# A minibinder on the YvbJ-like NTF2-like domain

The binder covers a largely nonpolar surface of its target, a YvbJ-like NTF2-like domain-containing protein from Sporolactobacillus. The surface consists mostly of strands, which present a cluster of aromatic rings beside a stretch of leucines, valines and a proline, with charged residues at the rim. The binder meets it with one helix and two strands. All structures and binding effects here are computed, and none has been tested by experiment.

Target sequence: MQFAKLKTKIDEIQSAYRGMIVDPESLTLTHFGDHWNVSVDTVVSYTYVYTLKSDKQMRDASYQRGITFRLIYDSEQKRWLVSGISDNFINEQTASGWEHKKEVTIPDPIKHVWPNL

Starting binder: MKIETKDNAIFITRTFDEKELTKNALPAIIEVLNIAMEIIESNGNFDEITLNVTREDGKLTLTFILYEKEED

Predicted structure:
């Protein structure tokens, strides 16, 4: 399901960050392209609570995502900026347990989890 | 957090309680990375950075080792 298509059907949405597991052994710090770069693998868990325009019923969707974060250091801001992400897996919680998904159907989870890296 | 100099290398060490790490792991790791960057930018004489990870008794220890460049 395309992200933009689902977004037009949603009346209200809230997110609750549930946790992040970082794999510290995956962490690298390398100098490449005249910048210092970091890569780290994570598993991020979150729940969206939302209401559809069609029926105004409250729903939730829980996700567990494997995400590789890539960061680049900005010397002027003295901050690490997210330069990219890669999804390694996406699991959605259902009544029968966790199910694999090809894409996230709810708005940008990165902005809800890390508004300011 | 501990910063030590040994044998032309700087060791930046921080120990986490694994339970707390699951809440704020990435920001906590970025804090250590920022200190490493302050050292790198102030000196500018490092070739290589190595990360060691140790787990013991529910604690996770991260050690960044900054190796200085060889003398000219």
């Amino acid at each position: 399901m395309q992200f933009a298509k689902l977004k037009t059907k949603i009346d209200e949405i809230q997110s609750a960050y549930r946790g992040m597991i970082v794999d510290p052994e995956s962490l690298t710090l390398t100098h490449f392209g005249d910048h210092w770069n970091v890569s780290v693998d994570t598993v991020v868990s979150y729940t969206y609570v939302y209401t559809l325009k069609s029926d105004k019923q409250m729903r939730d969707a829980s996700y567990q995502r494997g995400i590789t974060f890539r960061l680049i250091y900005d010397s002027e801001q003295k901050r690490w900026l997210v330069s990219g992400i890669s999804d390694n897996f996406i699991n959605e919680q259902t009544a029968s347990g966790w199910e694999h998904k090809k894409e996230v159907t709810i708005p940008d989870p990165i902005k809800h989890v890390w508004p300011n890296l | 957090m501990k910063i030590e100099t040994k044998d032309n290398a700087i060791f930046i060490t921080r120990t986490f309680d694994e339970k707390e790490l699951t809440k704020n792991a990435l920001p906590a790791i970025i804090e250590v990375l920022n200190i490493a960057m302050e050292i790198i930018e102030s000196n500018g004489n490092f070739d290589e950075i190595t990360l060691n990870v140790t787990r013991e008794d529910g604690k996770l220890t991260l050690t960044f080792i900054l190796y200085e460049k060889e003398e000219d």

Each variant makes its swaps in the running best, which at first is the starting binder, and is compared with it. Swaps carry forward only when computed binding goes up.

## The helix face and the flanking strands

With I40V/L60F, computed binding stays about level. On the binder's helix, I40 rests against target W36, which the shorter valine only grazes. On strand 4, phenylalanine takes over the contact of L60 with target P24, and binder L21 also reaches that proline. The swaps may each be neutral or may offset each other.

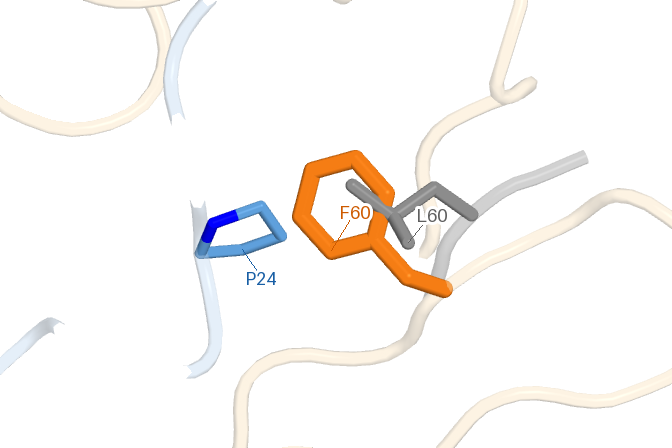
Binder swap L60F beside target P24, with the old side chain in gray, the new one in orange and the target residue in blue. Each close-up shows one of several predicted models, with close polar atoms joined by dashes; the text goes by what most predictions agree on, which may be fewer bonds.

I29V/E56K is predicted to destabilize the complex. The binder's helix residue I29 lies against target V22 and L27, while E56 on strand 3 has no lasting partner. Trimming the isoleucine could loosen the packing, but the variant has no reliable modeled position, and the charge reversal may also matter.

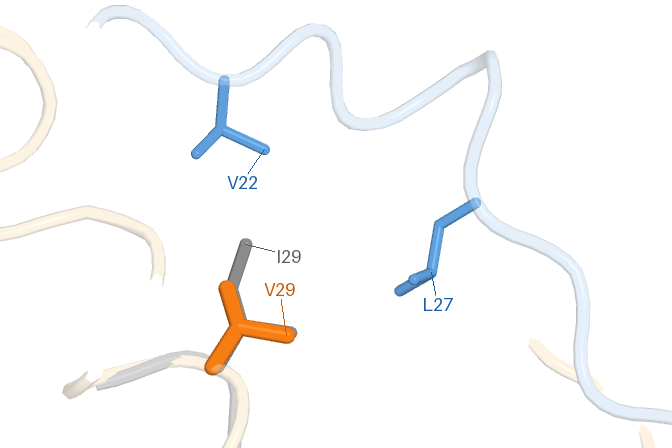
Binder swap I29V with target V22 and L27.

L60I leaves computed binding essentially unchanged. Isoleucine sits against target P24 just as leucine does, suggesting that this contact tolerates different nonpolar shapes.

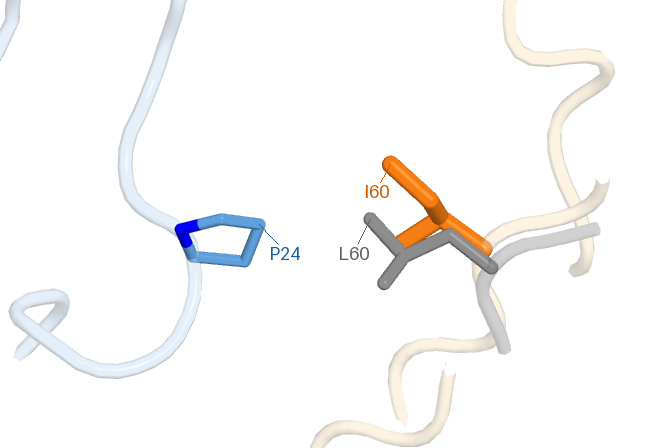
Binder swap L60I next to target P24.

Computed binding goes down with E18L. This binder loop glutamate makes no persistent contact with the target, and the leucine variant cannot be placed with confidence. The contacts do not explain the loss.

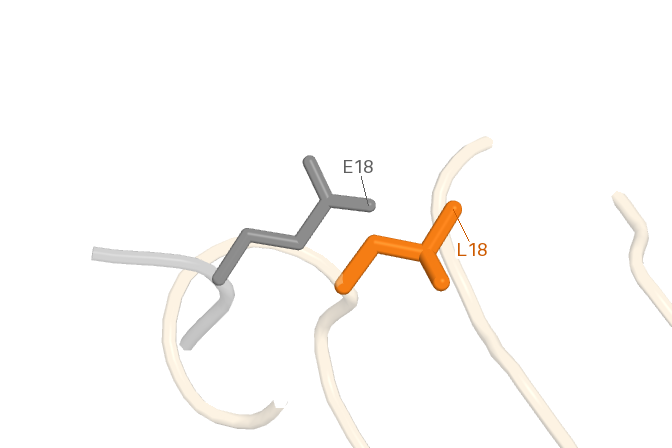
Binder swap E18L, with no target residue near enough to draw.

## The aromatic cluster and its rim

T22S/M37T lowers computed binding. Early in the binder's helix, T22 only brushes target M20, whereas M37 lies among the rings of target W36, Y73 and W80. The variant's binding geometry is uncertain. A short, polar threonine probably fills that aromatic site poorly, though the pair does not separate the two swaps.

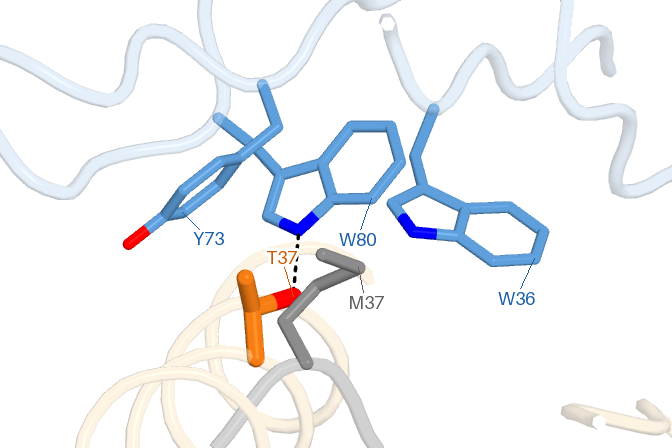
Binder swap M37T among target W36, Y73 and W80.

The pair E41D/R55K is predicted to destabilize the complex. Binder E41, on the helix, forms a hydrogen bond to target S75 and a salt bridge with target K78. Binder R55, on strand 3, pairs with target E25. Both swaps preserve charge but shorten the side chain, so reach may matter, although there is no dependable structure of the variant to confirm it.

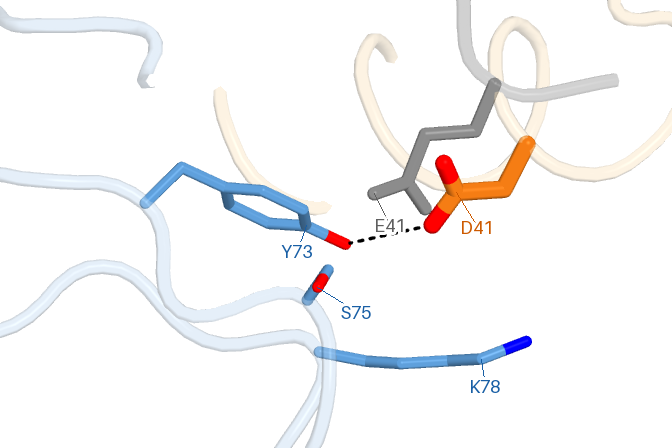
Binder swap E41D near target Y73, S75 and K78.

With M37F, computed binding goes up, and this variant becomes the running best. Phenylalanine keeps the methionine's contacts with target W36, Y73 and W80 and adds target L29. A broad, rigid ring plausibly fills this aromatic site better than a flexible chain.

Nearby, binder N34 now bonds to the backbone of target W80, and binder E41 trades its hydrogen bond to target S75 for packing against Y73. Binder P27 gains contact with target W114, while binder I40 loses target W36.

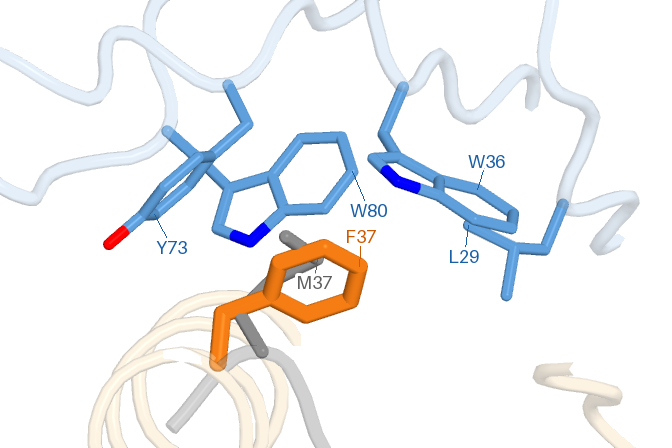
Binder swap M37F with target L29, W36, Y73 and W80.

I49V makes little difference to computed binding. Both side chains reach target W36 from the binder's strand 3, so the extra carbon of isoleucine appears dispensable. The running best keeps I49.

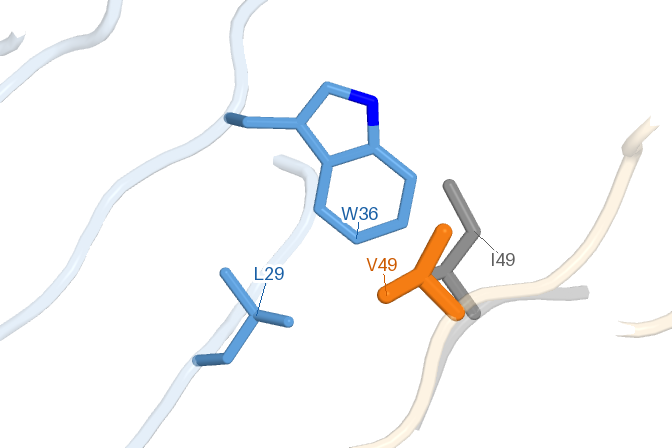
Binder swap I49V beside target L29 and W36.

## Along the binder's helix

A25L/D72N is predicted to stabilize the complex, and both swaps join M37F in the running best. Binder position 25 touches target V22 before and after, while the terminal residue 72 has no regular contact in either form. Leucine offers the valine more nonpolar surface, a possible explanation that the pair cannot establish. Elsewhere, binder E41 settles against target S75, binder I29 leaves target V22, and the backbone of binder K23 loses a hydrogen bond to target Y17.

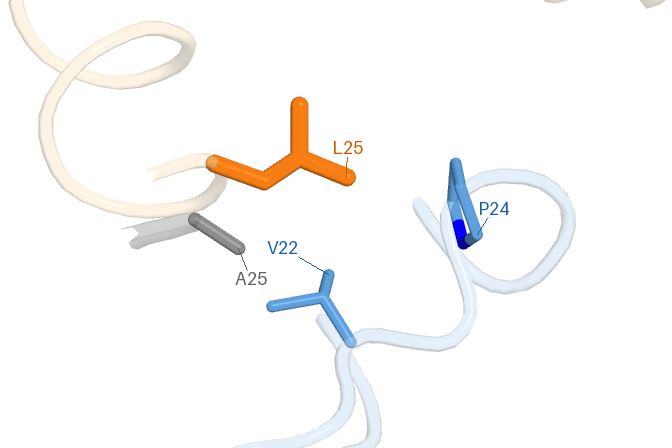
Binder swap A25L near target V22 and P24.

F37T sends computed binding sharply down. It removes the ring that spans target L29, W36, Y73 and W80, and no trustworthy bound arrangement emerges. This lone swap shows how much binder position 37 matters to the prediction. Threonine is probably too small and polar for the site, and its branching near the backbone is also unfavorable in a helix.

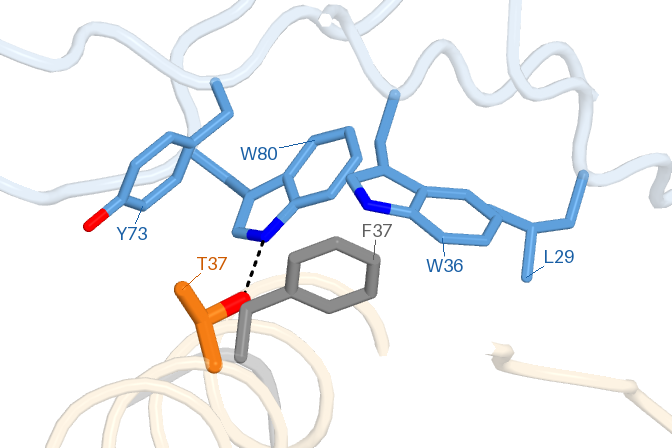
Binder swap F37T among target L29, W36, Y73 and W80.

For E38K/L60I, computed binding goes down. Binder E38 skims target Y73 and K78, while lysine skims only Y73, and binder position 60 stays on target P24. Binder E41 gains a salt bridge with target K78, but binder I49 loses target L29. Because L60I alone is neutral in the starting binder, E38K is the likelier cause, perhaps through placing positive charge near target K78.

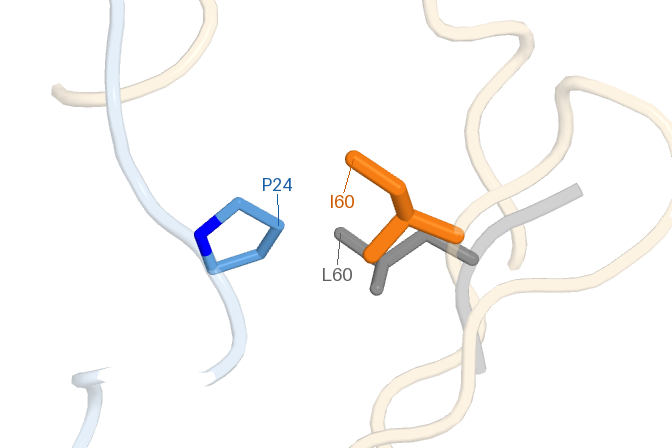
Binder swap L60I against target P24.

F37T/L60Y is predicted to destabilize the complex greatly. The threonine touches target Y73 and forms a hydrogen bond to W80, but the ring's packing against target L29, W36 and W80 is gone. The tyrosine keeps target P24 and adds packing and a hydrogen bond with target E25. Binder L51 and V53 also lose target L29 and L27, respectively. The new polar contacts apparently cannot replace the lost nonpolar ones.

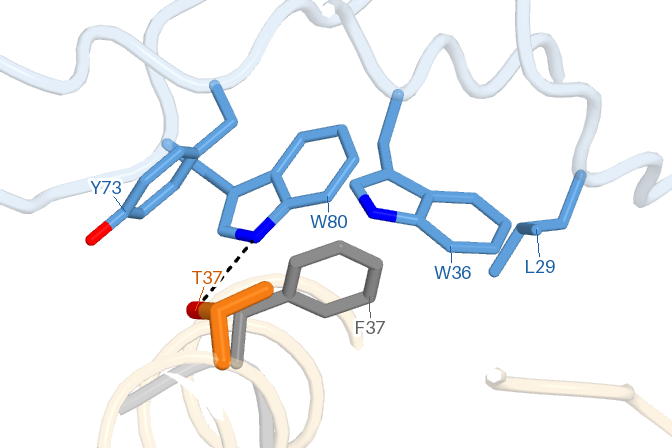
Binder swap F37T with target L29, W36, Y73 and W80.

Computed binding falls steeply with I29M/L33I. In the middle of the helix, binder I29 contacts target L27, and binder L33 lies against target V38 and W80, with its backbone hydrogen-bonded to W80. The variant's placement is unresolved. Both replacements are nonpolar, so the loss suggests that shape matters at one or both positions.

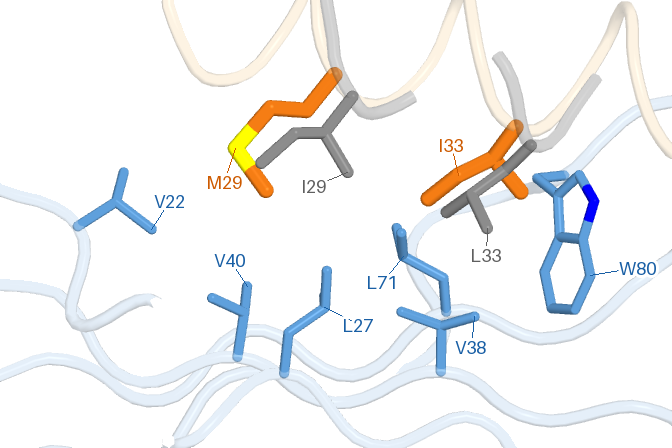
Binder swaps L33I and I29M with target V22, L27, V38, V40, L71 and W80.

## The proline and leucine patch and its neighbors

E38D/V53R brings computed binding down. On strand 3, binder V53 covers target P24, E25 and L27. Arginine keeps the latter two and bonds to the L27 backbone, but gives up the proline. The aspartate has only glancing contact with target K78 and R79. Binder E41 also loses target S75, and binder I49 loses target L29. Reduced packing may outweigh the new bond, though neither swap is isolated.

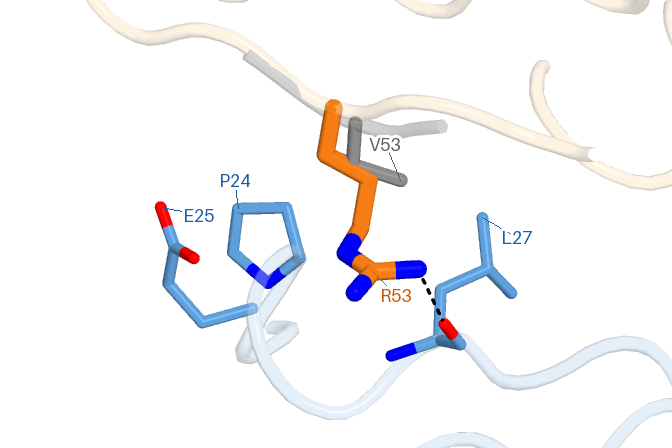
Binder swap V53R near target P24, E25 and L27.

N34I/V53A is predicted to destabilize the complex severely. Isoleucine lacks the amide with which binder N34 can bond to the backbone of target W80, and alanine offers less surface than valine to target P24, E25 and L27. Either loss could contribute, but the modeled complex is too uncertain to show what remains.

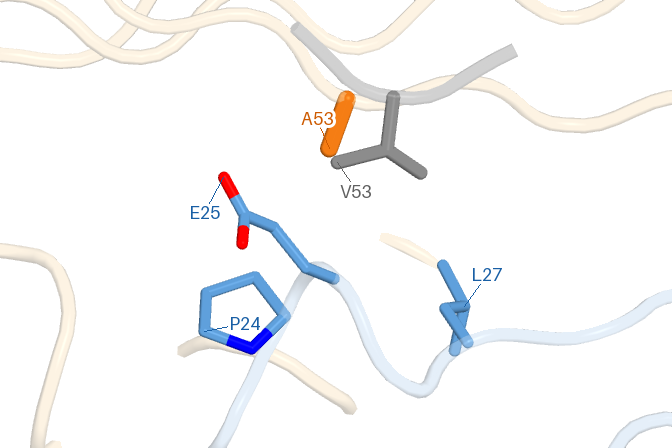
Binder swap V53A with target P24, E25 and L27, the variant laid onto the earlier design's pose.

With L26M/F64Q, computed binding drops a long way. From the helix, binder L26 contacts target M20, F69 and W114, while F64 on strand 4 just reaches target L29. The variant finds no convincing placement. Methionine may fit the first site less well, or a polar glutamine may disturb the binder's own core.

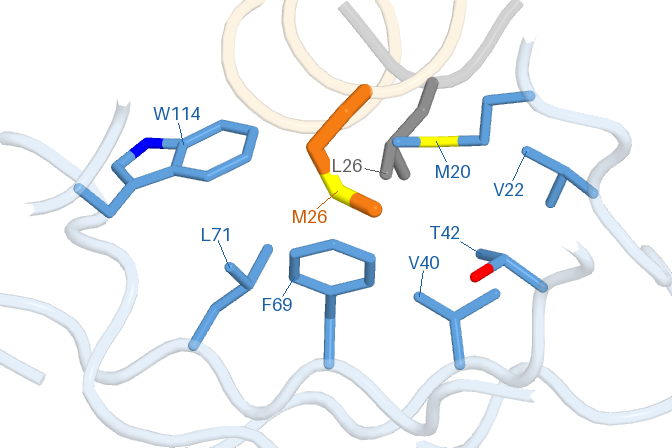
Binder swap L26M amid target residues including M20, F69 and W114.

L51R/L62I causes a large fall in computed binding. On the binder's strands 3 and 4, L51 meets target L29 and L62 meets target L27. Burying an arginine's charge among leucines would probably be costly. That remains an inference, since the swaps come together and the variant cannot be positioned reliably.

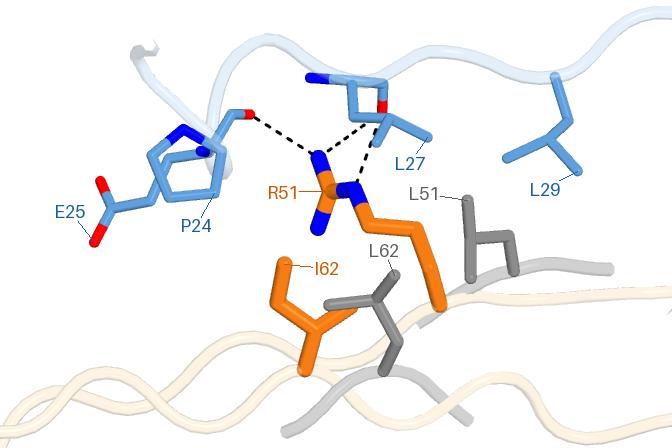
Binder swaps L51R and L62I with target P24, E25, L27 and L29.

T22S/V53L is predicted to stabilize the complex, and both swaps enter the running best. Where binder T22 only brushes target M20, serine packs against target Y17 and forms a hydrogen bond to it, while its backbone bonds to target W114. Leucine at binder position 53 keeps target P24 and L27 and exchanges E25 for V22, a better chemical match for a nonpolar side chain.

The binder also shifts on the surface. Its L21 gains target M20, I21 and V22, its L26 leaves target M20, its I29 leaves target L27, and its L33 loses the backbone bond to target W80. The gain may come from either swap or from the rearrangement as a whole.

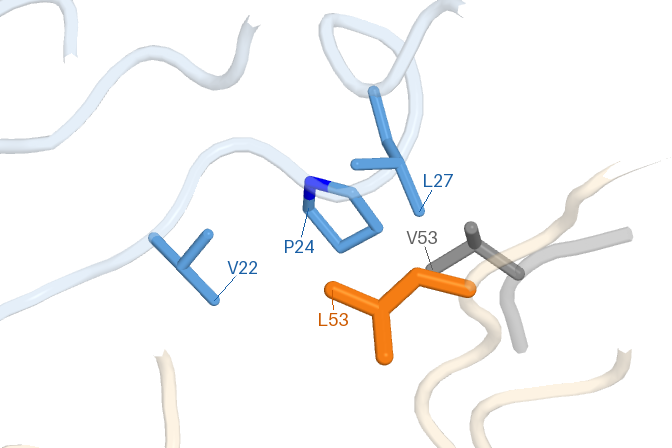
Binder swap V53L with target V22, P24 and L27, the old binder laid onto the new pose.

## The whole interface

The best design overall carries T22S/A25L/M37F/V53L/D72N. Its computed binding is far above that of the starting binder, and its interface is predicted with confidence.

Final binder: MKIETKDNAIFITRTFDEKELSKNLLPAIIEVLNIAFEIIESNGNFDEITLNLTREDGKLTLTFILYEKEEN

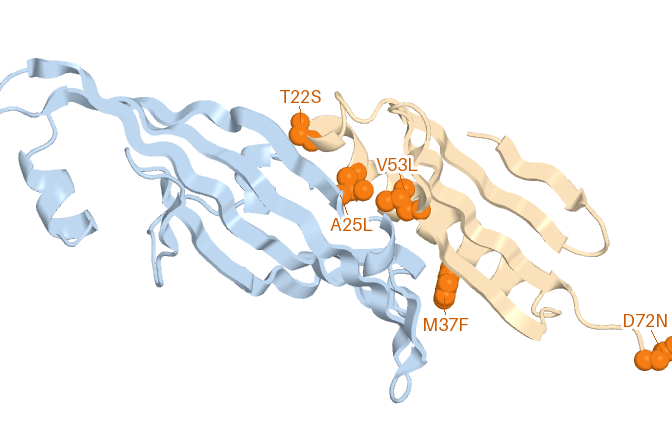
The final complex, with the target in pale blue, the binder in pale orange and the side chains that differ from the start as orange spheres.

## What this surface wants from a binder

The predictions most clearly favor a large nonpolar side chain at binder position 37, facing target W36, Y73 and W80. Phenylalanine does better there than methionine and far better than threonine. Beside it, the favored design keeps binder L33 against target V38 and W80, and binder N34 bonded to the W80 backbone. Earlier in the helix, it sets L25 against target V22, L26 against target F69, W114 and L117, and the small hydroxyl-bearing S22 against target Y17.

On the binder's strands, the predictions favor leucines at 51 and 53, which together cover target V22, P24, L27, L29 and V38. At the rim, they favor keeping binder E38, E41 and R55. In the final model, E41 pairs with target K78 and R55 bonds to the backbone of target V22. Apart from position 37, these preferences rest on paired swaps and are less certain. Binder positions 49 and 60 accept similar nonpolar residues with little computed change.

The changes to avoid, by these predictions, are shrinking the aromatic anchor, putting charge into the nonpolar strand patch, shortening the charged rim residues and giving up packing for hydrogen bonds. Even conservative swaps in the middle of the helix call for caution, since changing binder I29 and L33 together is predicted to be very costly.